# Editing a nanobody against a SAF domain-containing protein

The target is a SAF domain-containing protein from Pseudomonadota, possibly a single domain of it: MKTAWQALGQVDYAVKSSEQGNLKFRRSLYFVKDLQPGDLITPDAVRSVRPAFGLAPKYLASILGCRLVQPVTYGCPVTWEVLDKTAG

The starting binder is a nanobody (VHH): QVQLVETGGGLVQAGGSLRLSCAASGSTSSIRRYGWFRQAPGKEREFVATIRWRSGEAYYADSVKGRFTISRDNGKNMVYLQMHSLKPEDTAIYYCAALEFPEDYYSPPTIYWGQGTQVTVSS

Co-folded model of the target and the binder:
């Protein structure tokens, strides 16, 4: 298995040629609110939806309660670069 | 390097309660959060609750908010999930998770998983 930390989110698992780039069918985390730097990510601000351009859903426990370091808008994929993880 | 052992699962009637426990051992000093996830047959593992180890601040999935409470005992390296008002759709294997955040700010955290404990809610 190759899990890649790409801007398009995390890709996994068995791949056929017709499924290369099939990230559009896997779920990942997306913002469902507009947020500003310093805002906390709360459970109501993020949903697991297709496609897989954001963080894998298993990382939801890692990001809740983190603050943003840049503005985000509804529909943007969640990525590590927008988050302040220093507070845990 | 981190071992997690869940206990407390079982069979319970709808509306009932269970308390899950997770014992953490090994190299736990770098673990900043713990959490509970669950996986029903044929479904992906889904987030239930997480707790910041030091502060005790907790966050919950909408589907369990108000019914489940995550807590911890720092001195015993224990994490708990108190479940009330259980529904058949809560039936799943429940997994404890420990979250180790790397010093590389952009790298993903390492997630350690327990073996899971079965919760079955009958109607």

Residues are numbered sequentially along each chain, not by an antibody scheme. All structures and binding effects here are inferred by computation rather than measured.

The site centers on a helical stretch of the target, K58 to I63, followed by L64 and G65. Target P43 lies on one side, and W80 and the tail from K85 to G88 lie on the other. The binder's framework residues F37 and F47 rest against the helix. Its CDR1 and CDR2 loops supply R33 and R52, which hydrogen-bond to the target backbone, while CDR3 reaches across to W80 and the tail.

Each step edits the running best, initially the starting design, and is compared with it. Edits carry forward only if the prediction improves.

## The L64 patch and the neighboring backbone

Step 1 is Y59A in CDR2, where the binder's tyrosine lies against target P43, L64 and G65. The edit leaves the nanobody a far weaker binder in the prediction. No reliable bound arrangement emerges, probably because alanine's methyl group cannot cover the nonpolar patch that the ring spans.

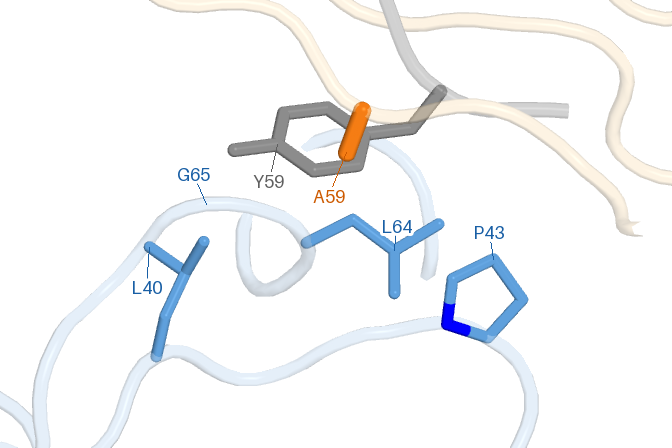
Binder Y59A beside target L40, P43, L64 and G65, with the old side chain gray, the new one orange and target residues blue. Dashes in these pictures mark polar contacts in a single prediction; the description keeps to bonds found in a majority of the models.

Step 2 is R33Y/Y106I. Binder R33 hydrogen-bonds to the backbone of target A61, L64 and G88, while Y106 in CDR3 only grazes target K85. Introduced together, the edits give a predicted affinity that is severely compromised, and the binder cannot be placed with confidence. Arginine can donate hydrogen bonds to several carbonyls at once, which tyrosine cannot. That loss is the likelier cause, although the two edits are not separated.

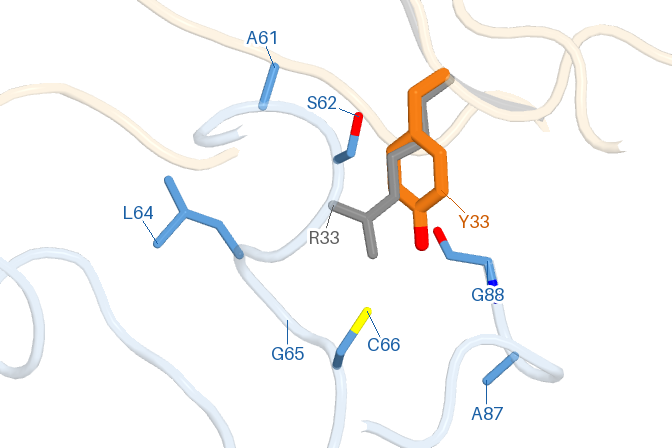
Binder R33Y, overlaid on the earlier design's pose, near target A61, S62, L64 and G88.

Step 3, Y59F, removes the hydroxyl from the binder ring that covers target P43, L64 and G65. Modelled binding remains comparable, so the edit is not kept. Phenylalanine still meets L64 and G65, though not P43. Set beside the alanine result, this suggests that the ring matters much more than its hydroxyl.

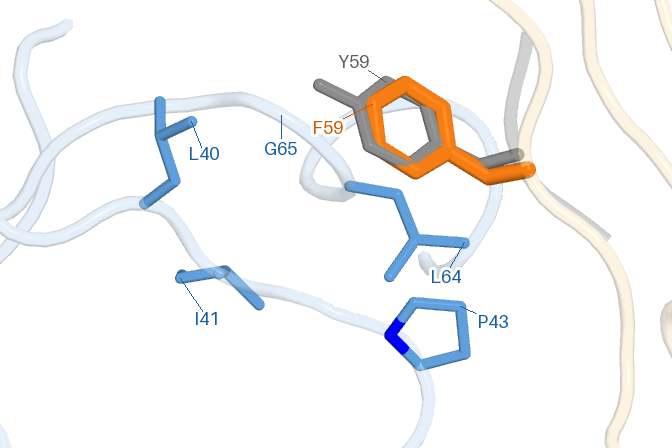
Binder Y59F with target L40, I41, P43, L64 and G65.

## CDR3 against the helix and W80

Step 4, F101Y, adds a hydroxyl to a CDR3 ring that rests on target S62. Against the running best, the variant is computed to be equivalent and is set aside. The tyrosine keeps that contact, hydrogen-bonds to the S62 backbone and reaches target G88. The new bond may only repay the cost of taking its polar groups out of water.

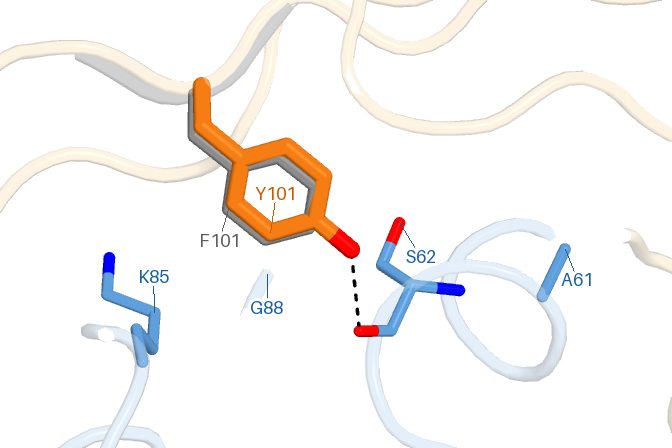
Binder F101Y near target A61, S62, K85 and G88.

Step 5 is P109G, at a CDR3 proline that sits against target Y59 and W80. The edit leaves a binder predicted to be much weaker, with no dependable placement on the target. Proline offers aromatic rings a compact nonpolar surface and also restrains its own backbone. Glycine gives up both properties, and either loss could matter.

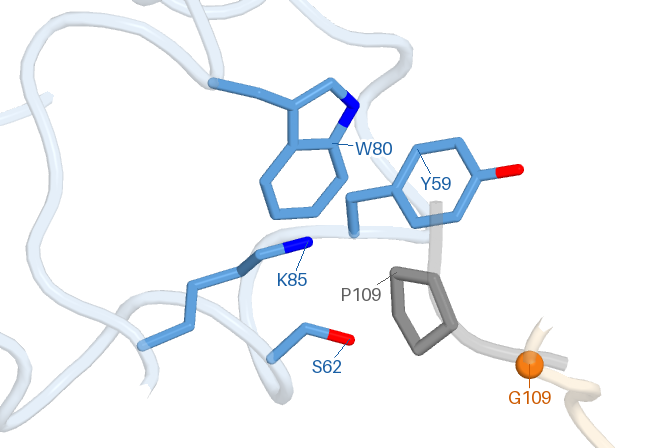
Binder P109G, overlaid on the earlier design's pose, with target Y59, S62, W80 and K85.

Step 6 is L99I, at a CDR3 leucine that touches target A61. Once introduced, the edit gives an improved predicted affinity, and this variant becomes the running best. Isoleucine touches both A61 and S62 of the target. It is the same size as leucine but branches closer to the backbone, which plausibly fits this face of the helix more snugly.

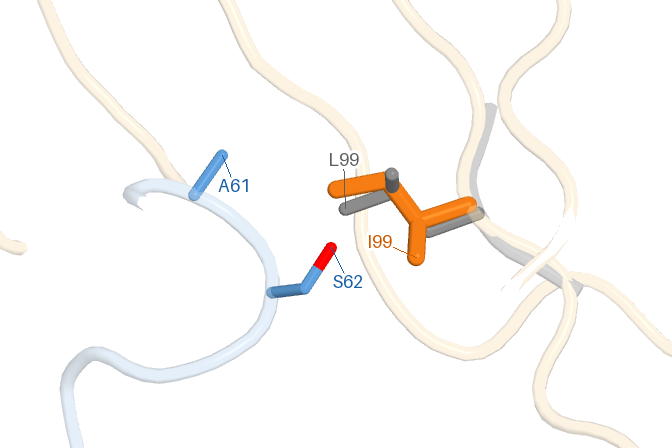
Binder L99I against target A61 and S62.

Step 7, P109Y, puts an aromatic side chain in place of the binder proline beside target Y59 and W80. Computed binding deteriorates sharply. The tyrosine contacts target S62, W80 and K85 but not Y59, and binder F101 loses its contact with S62. The larger ring may crowd its neighbor while also removing proline's restraint on the loop.

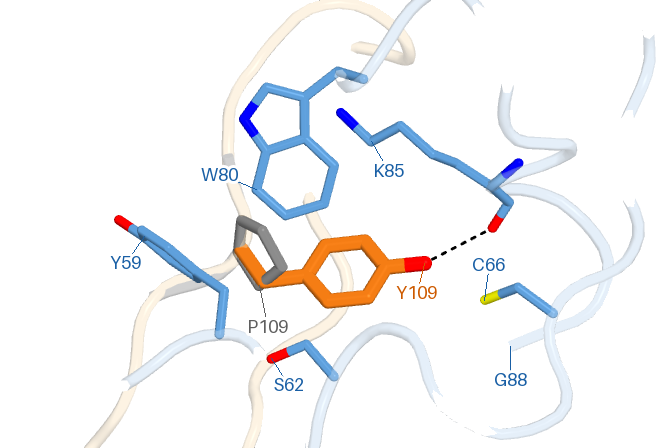
Binder P109Y among target Y59, S62, W80 and K85.

Step 8 is I99E/D104G, both in CDR3. Binder I99 lies on target A61 and S62, whereas D104 hardly reaches target K85. Relative to the running best, the prediction is far worse and yields no trustworthy complex. Burying a carboxylate against the helix is probably costly, though the glycine could also loosen the loop.

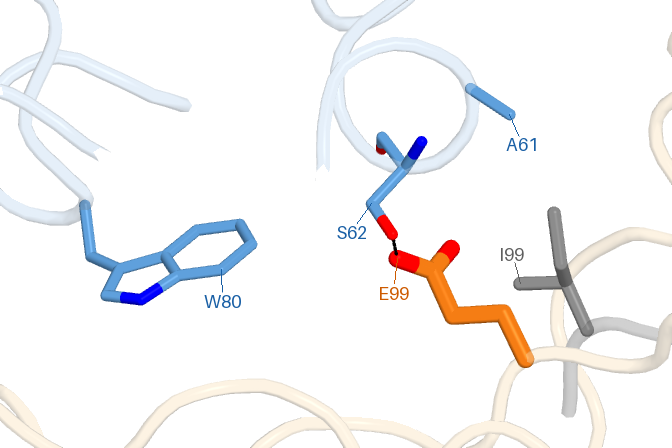
Binder I99E near target A61, S62 and W80.

## The two flanks of the helix

Step 9 is T50I/P108G. In the running best, CDR2 residue T50 touches target A61 and L64 and hydrogen-bonds to the A61 backbone, while CDR3 residue P108 rests on target Y59 and W80. The pair leaves the nanobody a far weaker binder in the model.

The binder shifts on the target, with I50 just brushing target L64 and G65, and G108 just brushing target Y59. New contacts form elsewhere, including binder F47 with target P43, but binder R33 loses its hydrogen bonds to target A61 and G88. Extra bulk at position 50, extra flexibility at 108, or both could drive the shift.

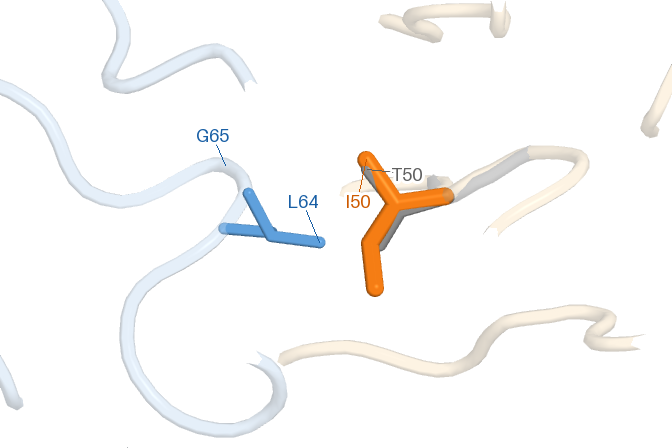
Binder T50I near target L64 and G65, with the old binder overlaid on the new pose.

Step 10, Y59E, replaces the binder ring over target P43, L64 and G65 with an acidic side chain. With glutamate introduced, the expected affinity is badly compromised, and the bound arrangement is uncertain. A charged group is probably a poor partner for proline and leucine side chains, which offer nothing to replace its water.

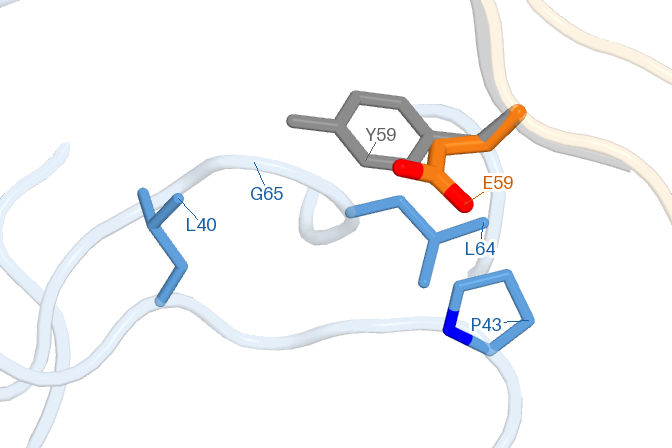
Binder Y59E, overlaid on the earlier design's pose, with target L40, P43, L64 and G65.

Step 11 is I111E, at a CDR3 isoleucine lying against target K58 and Y59. Predicted binding falls steeply, and no convincing complex is found. A nearby lysine does not guarantee a useful salt bridge. Isoleucine probably uses the hydrocarbon part of that lysine and the adjacent ring, a surface ill suited to glutamate.

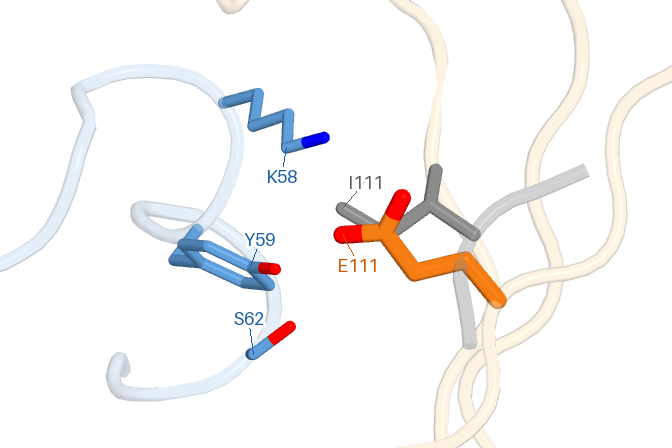
Binder I111E beside target K58, Y59 and S62.

Step 12 is Y59F/P108R. Binder Y59 covers target P43, L64 and G65, and binder P108 meets the target's own Y59 and W80. Compared with the running best, the pair is predicted to bind better, so both edits join L99I.

Binder F59 touches target L64 and G65, and R108 keeps both aromatic partners. Binder P109 gains contacts with target S62 and K85, while binder R33 and T50 lose their packing against target S62 and L64, respectively. Arginine can lie favorably along a tryptophan ring, and the neutral result for Y59F alone points toward P108R. That result predates L99I, however, so the credit remains uncertain.

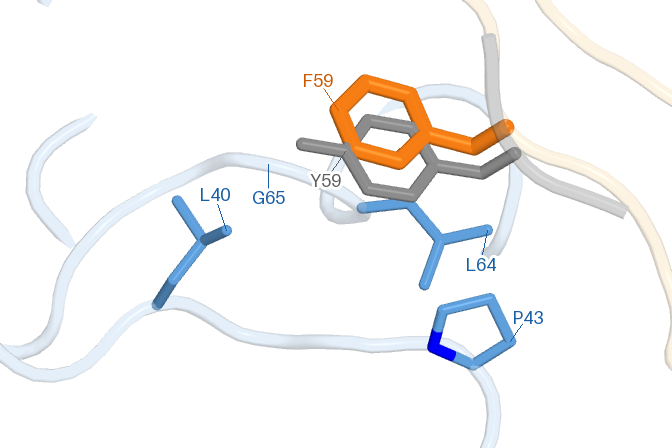
Binder Y59F next to target L40, P43, L64 and G65.

Step 13 is E103Y, at a CDR3 position with no persistent target contact. The edit leaves an about equally good binder by prediction and is not retained. Tyrosine finds no steady partner either, which likely explains the tolerance. Binder R108 loses contact with target Y59 at no evident cost.

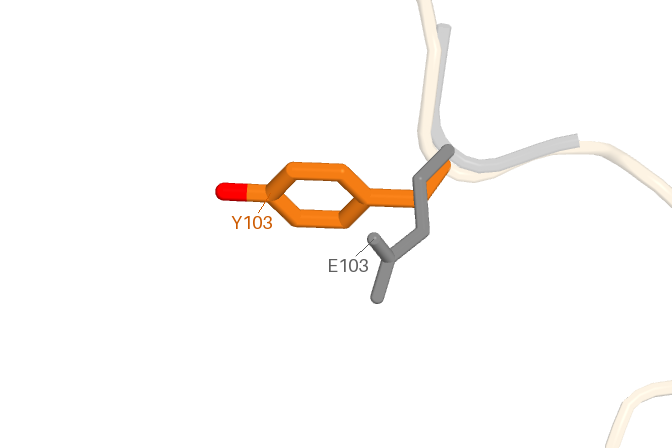
Binder E103Y, with no target residue near enough to be drawn.

Step 14 is T50V, at the binder threonine that now touches target A61 and hydrogen-bonds to its backbone. Introducing valine improves the computed affinity, and the edit is carried forward. V50 still touches A61 but cannot make the side-chain hydrogen bond, and binder R108 again parts from target Y59. Valine has nearly threonine's shape, with a methyl replacing the hydroxyl, so this spot may prefer a small nonpolar group. Isoleucine in step 9 may have been too large, but P108G clouds that comparison.

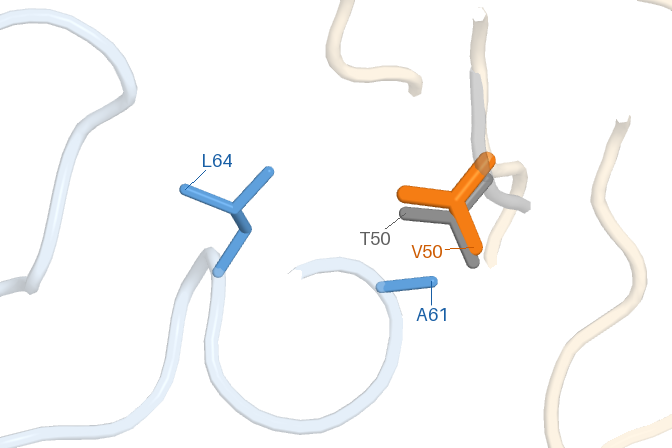
Binder T50V beside target A61 and L64.

## The loops around W80, the tail and G65

Step 15 is P109R, at the binder proline now nestled among target S62, W80 and K85. Modelled binding deteriorates. Of those partners, arginine keeps only W80. Binder Y105 trades its backbone hydrogen bond to target K85 for a packing contact, and binder F101 loses K85. Binder F59 also loses target P43, which it touches in the running best. As with glycine and tyrosine, the likely problem is the loss of a loop shape that proline supports.

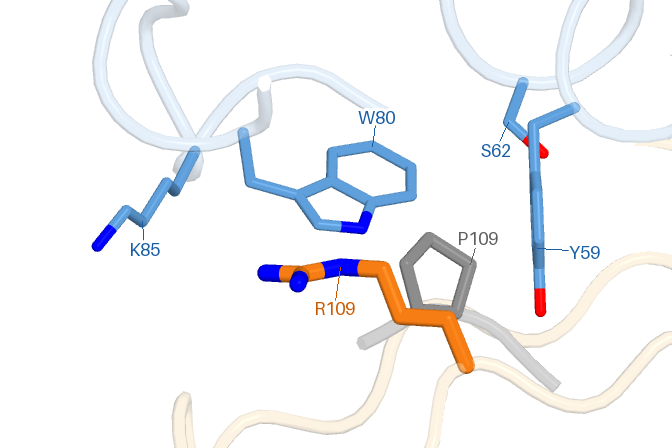
Binder P109R with target Y59, S62, W80 and K85.

Step 16 is R33Y/Y106N. Binder R33 still bonds to the backbone of target A61, L64 and G88, and Y106 only skims target K85. Set against the running best, the variant is predicted to be far worse, with no reliable binding geometry. The same result with two different residues at 106 casts more suspicion on R33Y, although both variants also remove Y106, which might support CDR3.

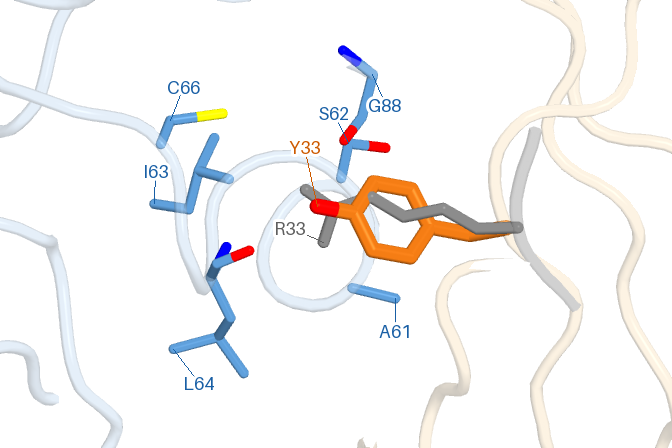
Binder R33Y, overlaid on the earlier design's pose, among target A61, S62, I63, L64 and G88.

Step 17, I31V, shortens a CDR1 residue that has no lasting contact with the target. The edit leaves predicted binding about as strong as before and is not adopted. Valine makes no steady contact either, so the missing methyl group probably matters little to the interface.

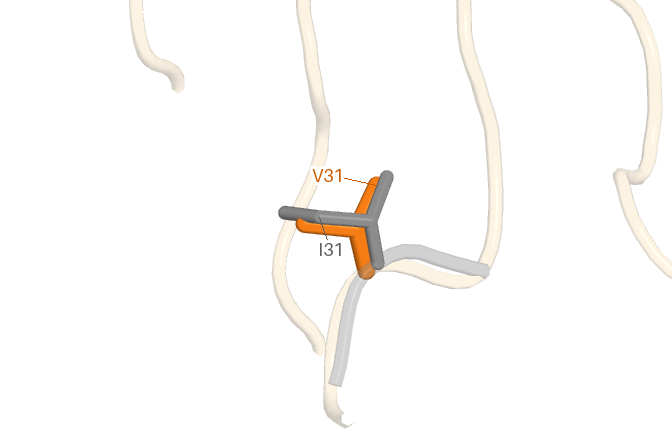
Binder I31V, with no target residue within drawing range.

Step 18 is R33K/P109Y. Binder R33 links the backbone of target A61, L64 and G88, while P109 meets target S62, W80 and K85. Together the edits give a greatly reduced predicted affinity, and the binder's placement is unresolved. P109Y was already very damaging alone in step 7. Lysine's single amine may be a poor substitute for arginine's broad guanidinium group, but this pair cannot establish that.

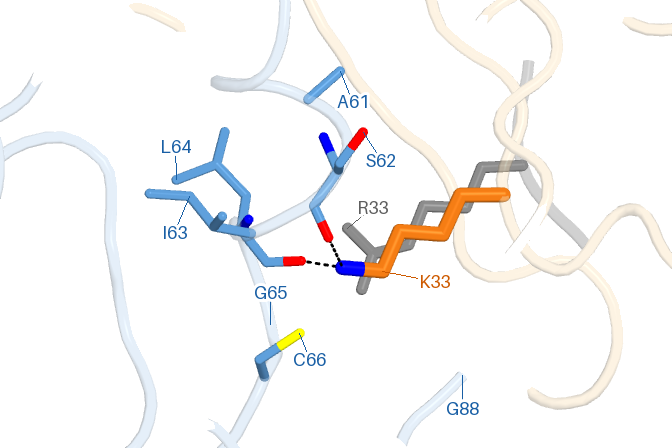
Binder R33K near target A61, L64, G65 and G88.

Step 19 is F59D, at the binder ring covering target P43, L64 and G65. Computed binding deteriorates greatly. Aspartate touches P43 and L64 but not G65. Binder R52 loses its hydrogen bonds to target G65 and G88 and bonds to the L64 backbone instead, and new contacts elsewhere, such as binder E44 with target R27, do not compensate. The ring may therefore both cover the patch and help position R52.

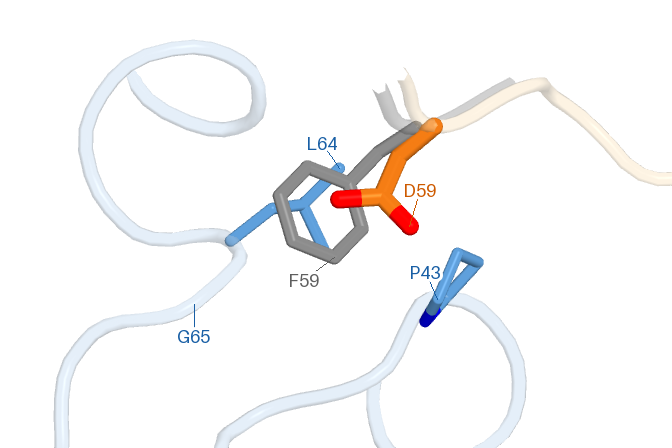
Binder F59D with target P43, L64 and G65.

## The interface as a whole

The overall best is the design from step 14, which carries T50V/Y59F/L99I/P108R. It is predicted to bind far better than the starting design, and its interface is modelled with confidence.

Its sequence is: QVQLVETGGGLVQAGGSLRLSCAASGSTSSIRRYGWFRQAPGKEREFVAVIRWRSGEAFYADSVKGRFTISRDNGKNMVYLQMHSLKPEDTAIYYCAAIEFPEDYYSRPTIYWGQGTQVTVSS

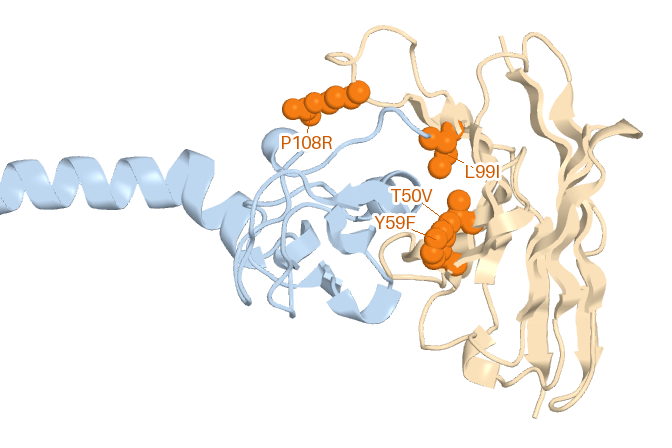
The final complex, with the target pale blue, the binder pale orange and the side chains that differ from the start as orange spheres.

The predictions favor a binder that covers the target's helix and L64 patch with closely fitted nonpolar side chains: valine at binder position 50, isoleucine at 99 and 111, and phenylalanine or tyrosine at 59. Binder F37 and F47 complete this surface, though no step tests them.

Beside target W80, the predictions favor proline at binder position 109 and, with less certainty, arginine at 108. The polar contacts go mainly to the target backbone, from the side chains of binder R33 and R52, while the backbone of binder Y105 and S107 bonds to target K85. Keeping these looks prudent, although R33 is edited only in pairs and the others not at all.

The predictions argue against acidic residues at binder positions 59 and 111, and probably 99, against removing the ring at 59, and against replacing P109. Edits away from the target at 31 and 103, and an added hydroxyl at 101, make little difference. What the models favor most is a closer nonpolar fit to the helix that preserves the arginine hydrogen bonds and the shape of CDR3.